Side-chain swaps in a minibinder against a bacterial HU family DNA-binding protein

Target sequence: MRTIGKDDLAEGIKDKTGMPFTQAKAAVEEVLDRIKKAMAAGGEVTVRGFGTFSVKETKARAGRNPKTGEAIQIPAGKKVVFKPGKDLKF

Starting binder sequence: HEVELDFDVEKLINAKTGEELAKVIEQGVESAEKEIEKSENSEAREMAEEHLEEAEKAAEEAKKNGDKGMKEIIDNAFLAIMLIMIVLAAYNS

The two are predicted to dock like this:
């Protein structure tokens, strides 16, 4: 299975619309930028039918160093969550 | 149904050095690898592994290039990890 990158997405837009590749790539980058920024701010990104990306925070908690067994502080973190929409099927 | 990964998008887009960027990507890669191993669907695993390889490549490029080309590396890593989540979620319903 071939992976898809920004250039592949831009080429598809160019082929479908006839716009220049550089314009198509800029559009792809703008979409990615908006998604990244929304998620970095803790927001949701929903594409109806496709799915929803969201962010979940984890709290700092006590843990253990697996090599020494010493108690350590596990820092707070963030998880990304994707919930598929009804039109996303394989 | 849902897929969750330990991947900090805020740290990803705010990374200031290639080393910092690589650490964020590697955390996401490690988390994604664990989720891929849980999947019982061989097609989903194969598709997700291909995107995992792209994310690993982005992490190595971050280490190698230092501060150069960070926007492209960030975009490639983000897209790869998002695609892993999409594939796993779509097959694990």
């Amino acid at each position: 299975m071939r992976t898809i990158g920004k250039d592949d997405l831009a080429e598809g837009i160019k082929d479908k619309t006839g716009m220049p590749f550089t314009q198509a790539k800029a559009a792809v980058e703008e979409v990615l930028d908006r998604i990244k920024k929304a998620m970095a701010a803790g927001g949701e990104v929903t594409v109806r039918g496709f799915g929803t990306f969201s962010v979940k925070e984890t709290k700092a908690r006590a843990g253990r160093n697996p090599k020494t067994g010493e108690a350590i502080q596990i820092p707070a973190g963030k998880k990304v969550v994707f919930k598929p929409g009804k039109d996303l099927k394989f | 149904h849902e897929v969750e990964l330990d991947f900090d998008v805020e740290k990803l887009i705010n990374a200031k050095t290639g080393e910092e960027l690589a650490k964020v990507i590697e955390q996401g890669v490690e988390s994604a690898e664990k989720e891929i191993e849980k999947s019982e669907n061989s097609e989903a695993r194969e598709m997700a592994e291909e995107h995992l390889e792209e994310a690993e490549k982005a992490a190595e490029e971050a280490k190698k290039n230092g501060d150069k080309g960070m926007k492209e590396i960030i975009d490639n890593a983000f897209l790869a990890i998002m695609l892993i989540m999409i594939v796993l979620a779509a097959y694990n319903s």

All structures and effects on binding described here come from computation, not from experiment.

The first variant is L5Q/D6E/I13H/L79S. Binder Leu5 makes a backbone hydrogen bond with target Val80, Asp6 rests against target Lys79, Ile13 against Lys36 and Ala40, and Leu79 against Gly5. Carrying these swaps, the binder is predicted to attach less firmly than the starting design. Gln5 and Glu6 keep the old contacts, but His13 trades target Lys36 for Lys37, Ser79 only grazes the target, and binder Glu72 loses its salt bridge to target Lys6. Reduced hydrophobic contact may be responsible, though no swap is isolated.

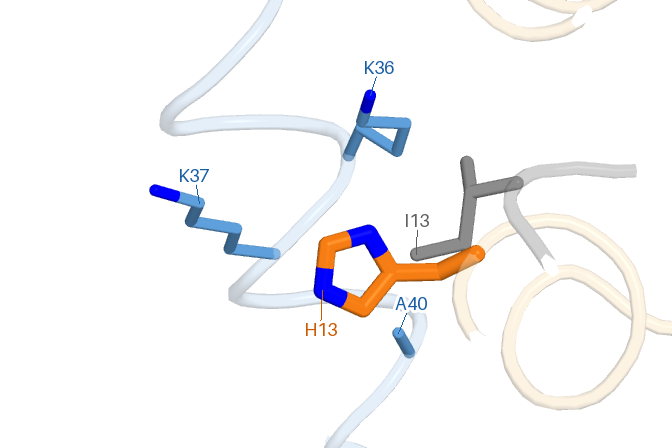
I13H beside target Lys36, Lys37 and Ala40, with the old side chain gray, the new one orange and target residues blue. Here and below, any dashes link polar atoms that lie close in one sampled model; the text follows the consensus of the predictions, so the two can differ.

L5I alone changes the binder strand residue that bonds to target Val80. It is predicted to be about binding-neutral. Ile5 keeps the hydrogen bond, which runs between backbones and probably asks little of the side chain.

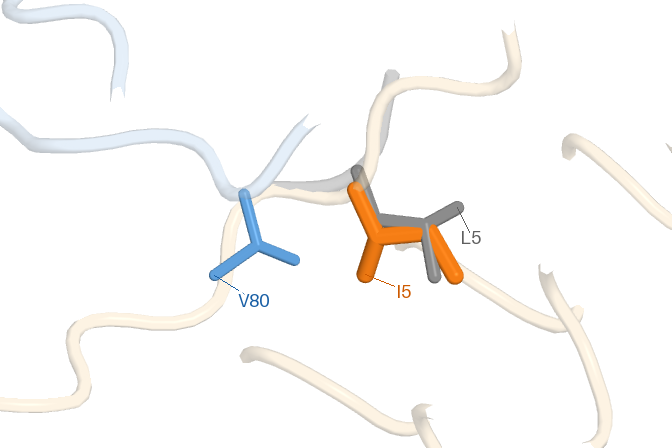
L5I with target Val80.

In V9Q/H51L, binder Val9 starts out against target Lys36, Met39 and Ala40, and His51 against target Thr3. For binding, the pair is predicted to be detrimental. Gln9 exchanges Lys36 for Val80, and Leu51 finds no lasting partner. A polar amide on a largely nonpolar patch could be the cost, as could the missing Thr3 contact.

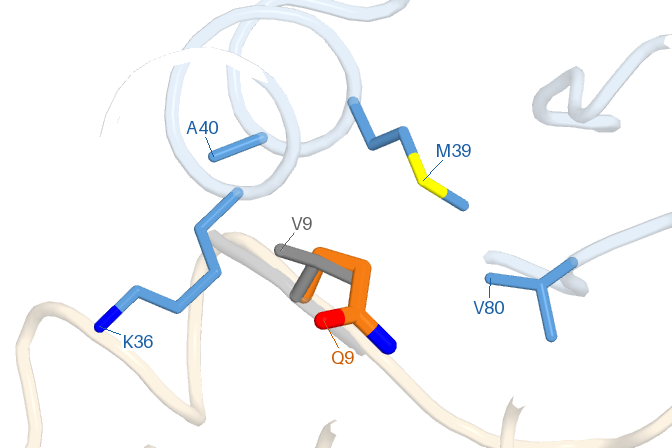
V9Q with target Lys36, Met39, Ala40 and Val80.

D6E/K71T/I86V/Y91M alters binder Asp6, which touches target Lys79, and three residues of the fourth helix. Lys71 forms a salt bridge with target Asp33 but lies near Lys6 and Lys36, Ile86 meets target Phe50, Phe53, Phe82 and Leu88, and Tyr91 meets Phe90. The resulting binder is expected to be about as tight as the starting design. Glu6 and Met91 keep their partners, Val86 retains all three phenylalanines, and Thr71 disengages. Removing the lysine gives up both attraction and repulsion, which may cancel.

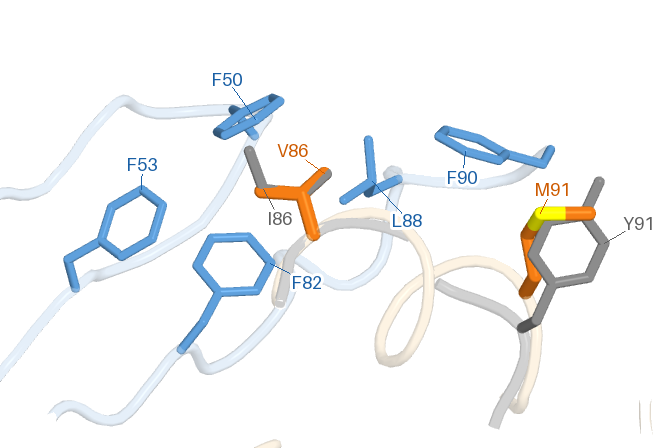
I86V and Y91M with target Phe50, Phe53, Phe82, Leu88 and Phe90.

E2Y replaces a binder loop residue lying against target Val81 and Lys83. With it, the binder is predicted to attach with about equal firmness. Tyr2 touches the same two residues, suggesting that neither an acid nor a ring has an advantage here.

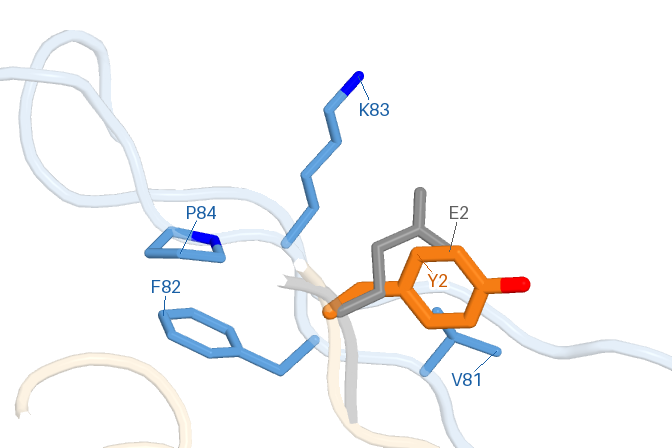
E2Y with target Val81, Phe82, Lys83 and Pro84.

F7L/F78M exchanges two binder rings. Phe7 touches target Val80 and bonds to the backbone of Lys78, while Phe78 covers target Leu32, Ile35, Lys36 and Met39. The pair is computed to be roughly binding-neutral. Leu7 keeps Val80 without the hydrogen bond, and Met78 reaches only Lys36 and Met39. The contacts do not explain why these losses cost so little.

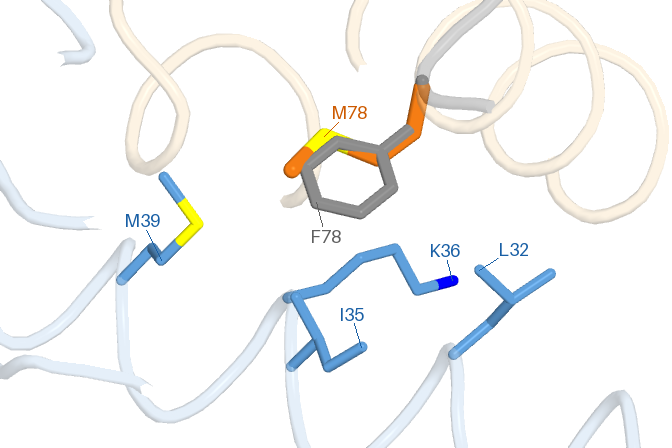
F78M with target Leu32, Ile35, Lys36 and Met39.

E4Y changes a binder strand residue that touches target Val81 and forms salt bridges with Lys56 and Lys79. For binding, it is predicted to be about neutral. Tyr4 lies against Lys79 and Val81, while both salt bridges and the backbone bond of binder Phe7 disappear. Contact made by the ring may compensate.

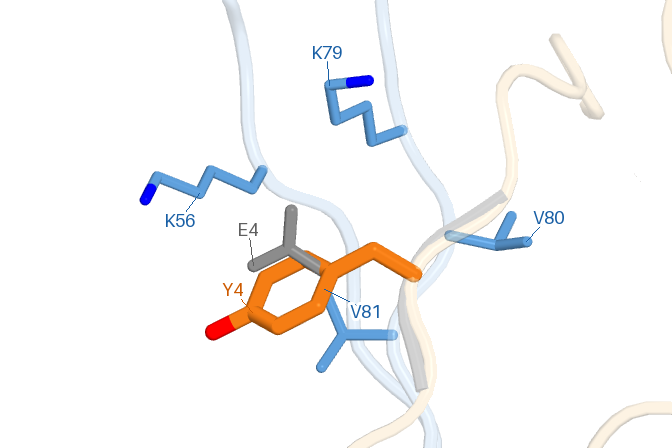
E4Y with target Lys56, Lys79, Val80 and Val81.

A90G/S93Q concerns the binder's C-terminal end, where Ala90 touches target Leu88 and Phe90 and Ser93 has no stable partner. The resulting binder is predicted to be tighter than the starting design, and it becomes the best design so far. Gly90 makes a backbone hydrogen bond with target Phe90. Gln93 rests against Pro84 and Lys89 and hydrogen-bonds to the backbone of Gly85 and Leu88. Glycine's flexibility and glutamine's reach may together anchor the tail on this target loop.

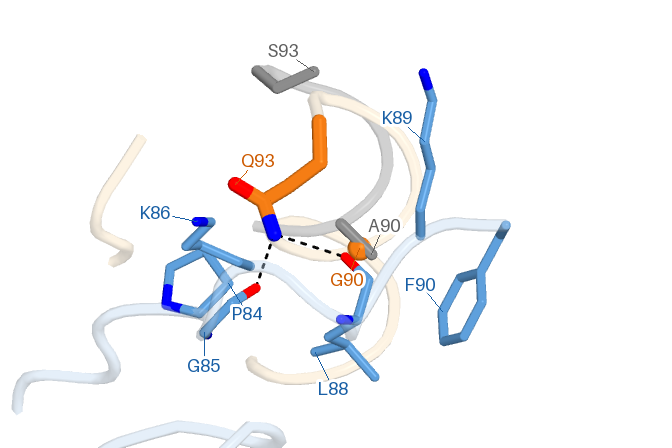
S93Q and A90G with target Pro84, Gly85, Lys86, Leu88, Lys89 and Phe90.

H1S shortens the binder's first side chain, which only brushes target Phe82 and Pro84. Carrying it, the binder is predicted to attach more firmly than the best design so far, and the swap is kept. Ser1 is just as peripheral, and the only added contact is between binder Glu4 and target Lys79, so the cause of the gain is unclear.

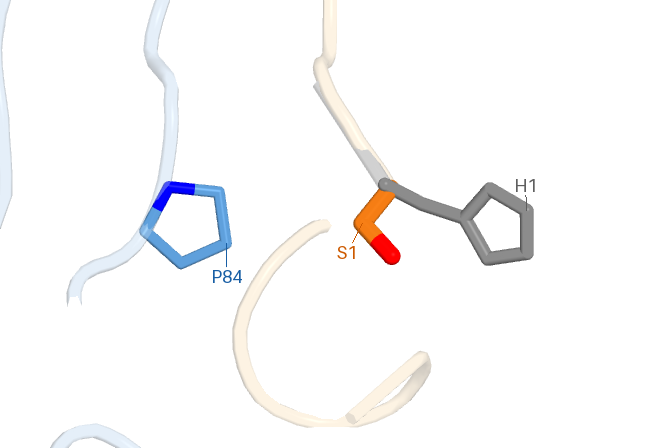
H1S with target Pro84.

E4Y/V9G/E10Y/M85L changes four interface residues. Binder Glu4 contacts target Lys56, Lys79 and Val81, and Val9 contacts Lys36, Met39 and Ala40. Glu10 touches target Ala40 and pairs with Lys78, and Met85 lies against Val80 and Phe82. The set is a large predicted loss for binding. The variant cannot be placed reliably on the target, so its contacts are unknown. E4Y was tolerated alone, which points toward the other swaps or their combination. Glycine at position 9 is one suspect, since it removes a nonpolar side chain and tends to destabilize helices.

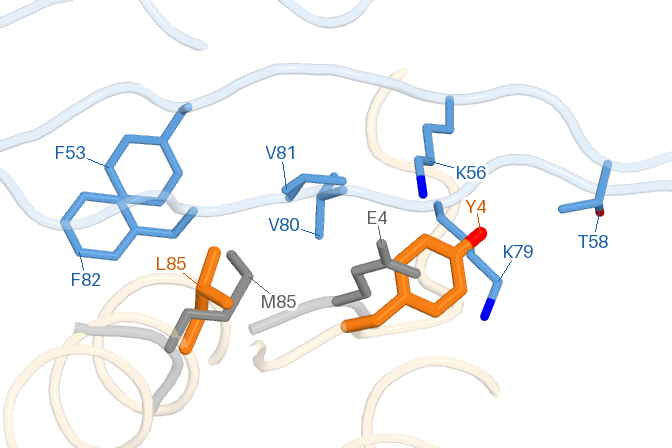
E4Y and M85L, laid onto the earlier design's pose, with target Phe53, Lys56, Thr58, Lys79, Val80, Val81 and Phe82.

In L5Y/D8N/M47Y/M82N, binder Leu5 is bonded to target Val80, Asp8 touches Lys78, Met47 skims Met1, and Met82 sits against Ile35 and Phe53. For binding, the combination is predicted to be detrimental. Tyr5 adds side-chain contact with Val80, Asn8 keeps Lys78, and Tyr47 stays marginal. Asn82 retains only Phe53, and binder Phe7 loses its backbone bond. Placing a polar residue in the hydrophobic center at position 82 is a plausible, though unisolated, cause.

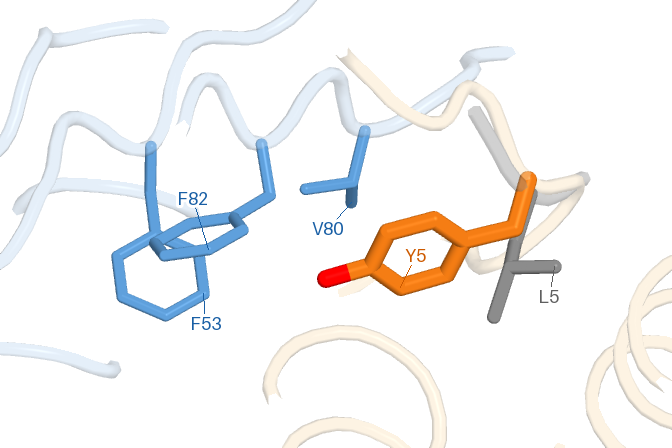
L5Y with target Phe53, Val80 and Phe82.

E53K reverses a charge on the binder's third helix, at a position with no regular target contact. The resulting binder is expected to be about as tight as the best design so far. Lys53 also stays clear of the target, which probably explains the indifference.

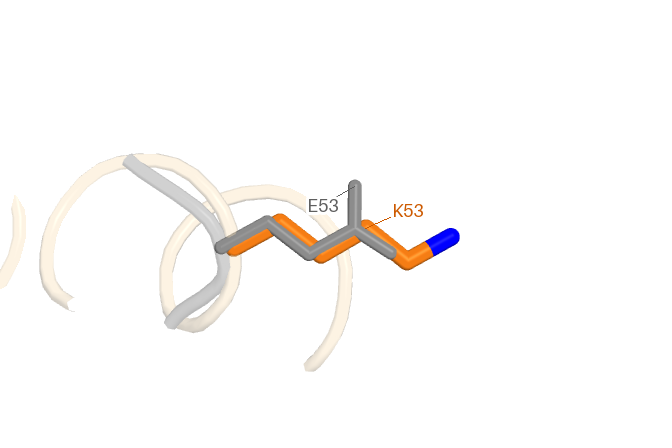
E53K, with no target residue close enough to be drawn.

F7L/K11A/E46K/H51Y involves binder Phe7, which engages target Lys78 and Val80, and His51, which touches target Thr3. Binder Lys11 and Glu46 have no persistent partners. With these swaps, the binder is predicted to attach more firmly, and all four are carried forward. Tyr51 keeps Thr3 and adds a hydrogen bond to the backbone of target Ile4. Leu7 preserves both contacts, Ala11 makes none, and Lys46 comes near the like-charged target Arg2. The tyrosine's new bond is the likeliest contributor, although it is not tested alone.

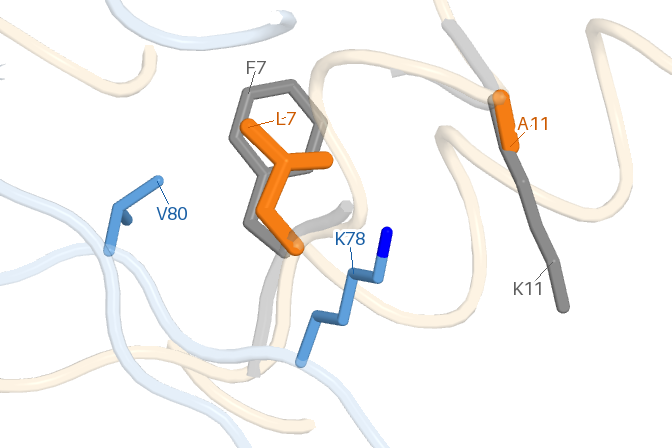
F7L and K11A with target Lys78 and Val80.

Y51A/F78L shrinks binder Tyr51, which holds target Thr3 and Ile4, and Phe78, which spans target Ile35, Lys36 and Met39. The pair is a predicted loss for binding. Ala51 has a backbone hydrogen bond to Thr3 but none to Ile4, Leu78 reaches only Lys36, and binder Val9 loses that lysine. Either swap could be responsible, though the earlier tolerance of methionine suggests that position 78 does not require a ring.

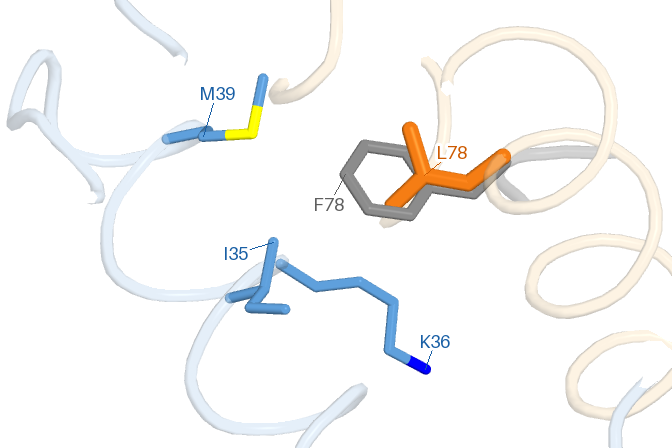
F78L with target Ile35, Lys36 and Met39.

E10W replaces the binder glutamate that touches target Ala40 and forms a salt bridge with Lys78. For binding, it is computed to be about neutral. Trp10 keeps Ala40, while binder Asp8 takes over the salt bridge and Glu53 forms another with target Arg2, which may offset the missing charge.

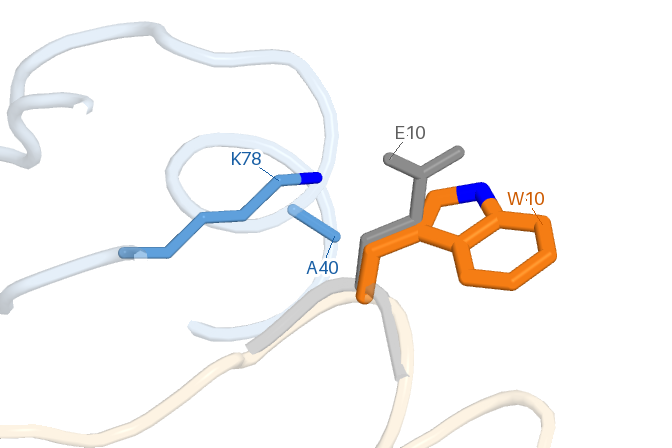
E10W with target Ala40 and Lys78.

L5F/K71D changes binder Leu5, bonded to target Val80, and Lys71, which pairs with target Asp33 near Lys6 and Lys36. The resulting binder is predicted to be about as tight as the best design so far. Phe5 maintains the backbone bond, and Asp71, like threonine before it, makes no lasting contact. The lysine's salt bridge again appears dispensable.

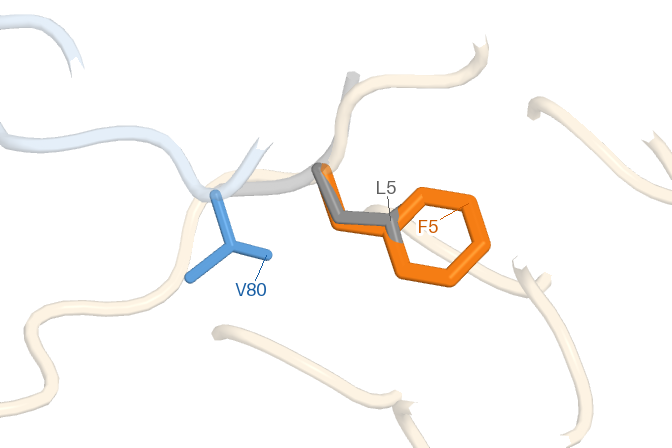
L5F with target Val80.

Y51L/D75I replaces binder Tyr51, at target Thr3 and Ile4, and Asp75, which forms salt bridges with target Lys6 and Lys36 while lying near Glu29 and Asp33. Carrying this pair, the binder is predicted to attach far less firmly. Leu51 merely grazes Ile4. Ile75 touches Lys6 and Leu32 but cannot form salt bridges, and binder Lys71 loses its bridge to Asp33. The added nonpolar contact apparently fails to replace these polar links, though the share of each swap is unknown.

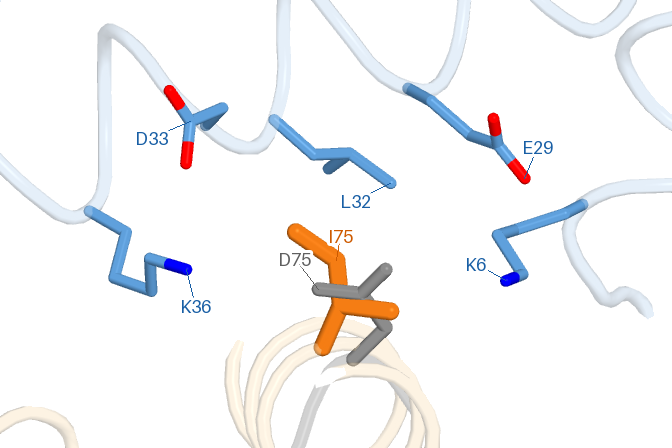
D75I with target Lys6, Glu29, Leu32, Asp33 and Lys36.

The best design overall carries H1S/F7L/K11A/E46K/H51Y/A90G/S93Q. Its modelled interface is confident, and it is predicted to bind far better than the starting design.

Final binder sequence: SEVELDLDVEALINAKTGEELAKVIEQGVESAEKEIEKSENSEARKMAEEYLEEAEKAAEEAKKNGDKGMKEIIDNAFLAIMLIMIVLAGYNQ

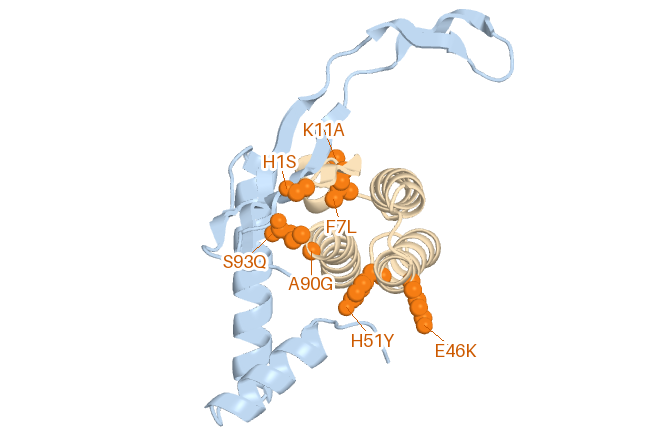
The whole final complex, with the target pale blue, the binder pale orange and side chains that differ from the start as orange spheres.

The predictions favor a binder that pairs its backbone, through positions 3, 5 and 7, with target Phe82, Val80 and Lys78. Side chains in this stretch have some freedom, with isoleucine or phenylalanine tolerated at position 5 and tyrosine at 2 or 4. Nonpolar binder residues at 9, 13, 78, 79, 82, 85 and 86 cover the target's helices and its strand phenylalanines. Around this core, the predictions favor Tyr51 bonding to the backbone of target Ile4, Asp75 between target Lys6 and Lys36, and Gly90 with Gln93 along the target's C-terminal loop. Serine is preferred to histidine at binder position 1, while the charges at 10, 53 and 71 seem optional.

The changes to avoid are polar residues or glycine at binder position 9, polar residues at 13, 79 or 82, alanine or leucine at 51, leucine at 78, and loss of the acid at 75. Each appears only alongside other swaps, so these cautions are inferences from combined predicted effects.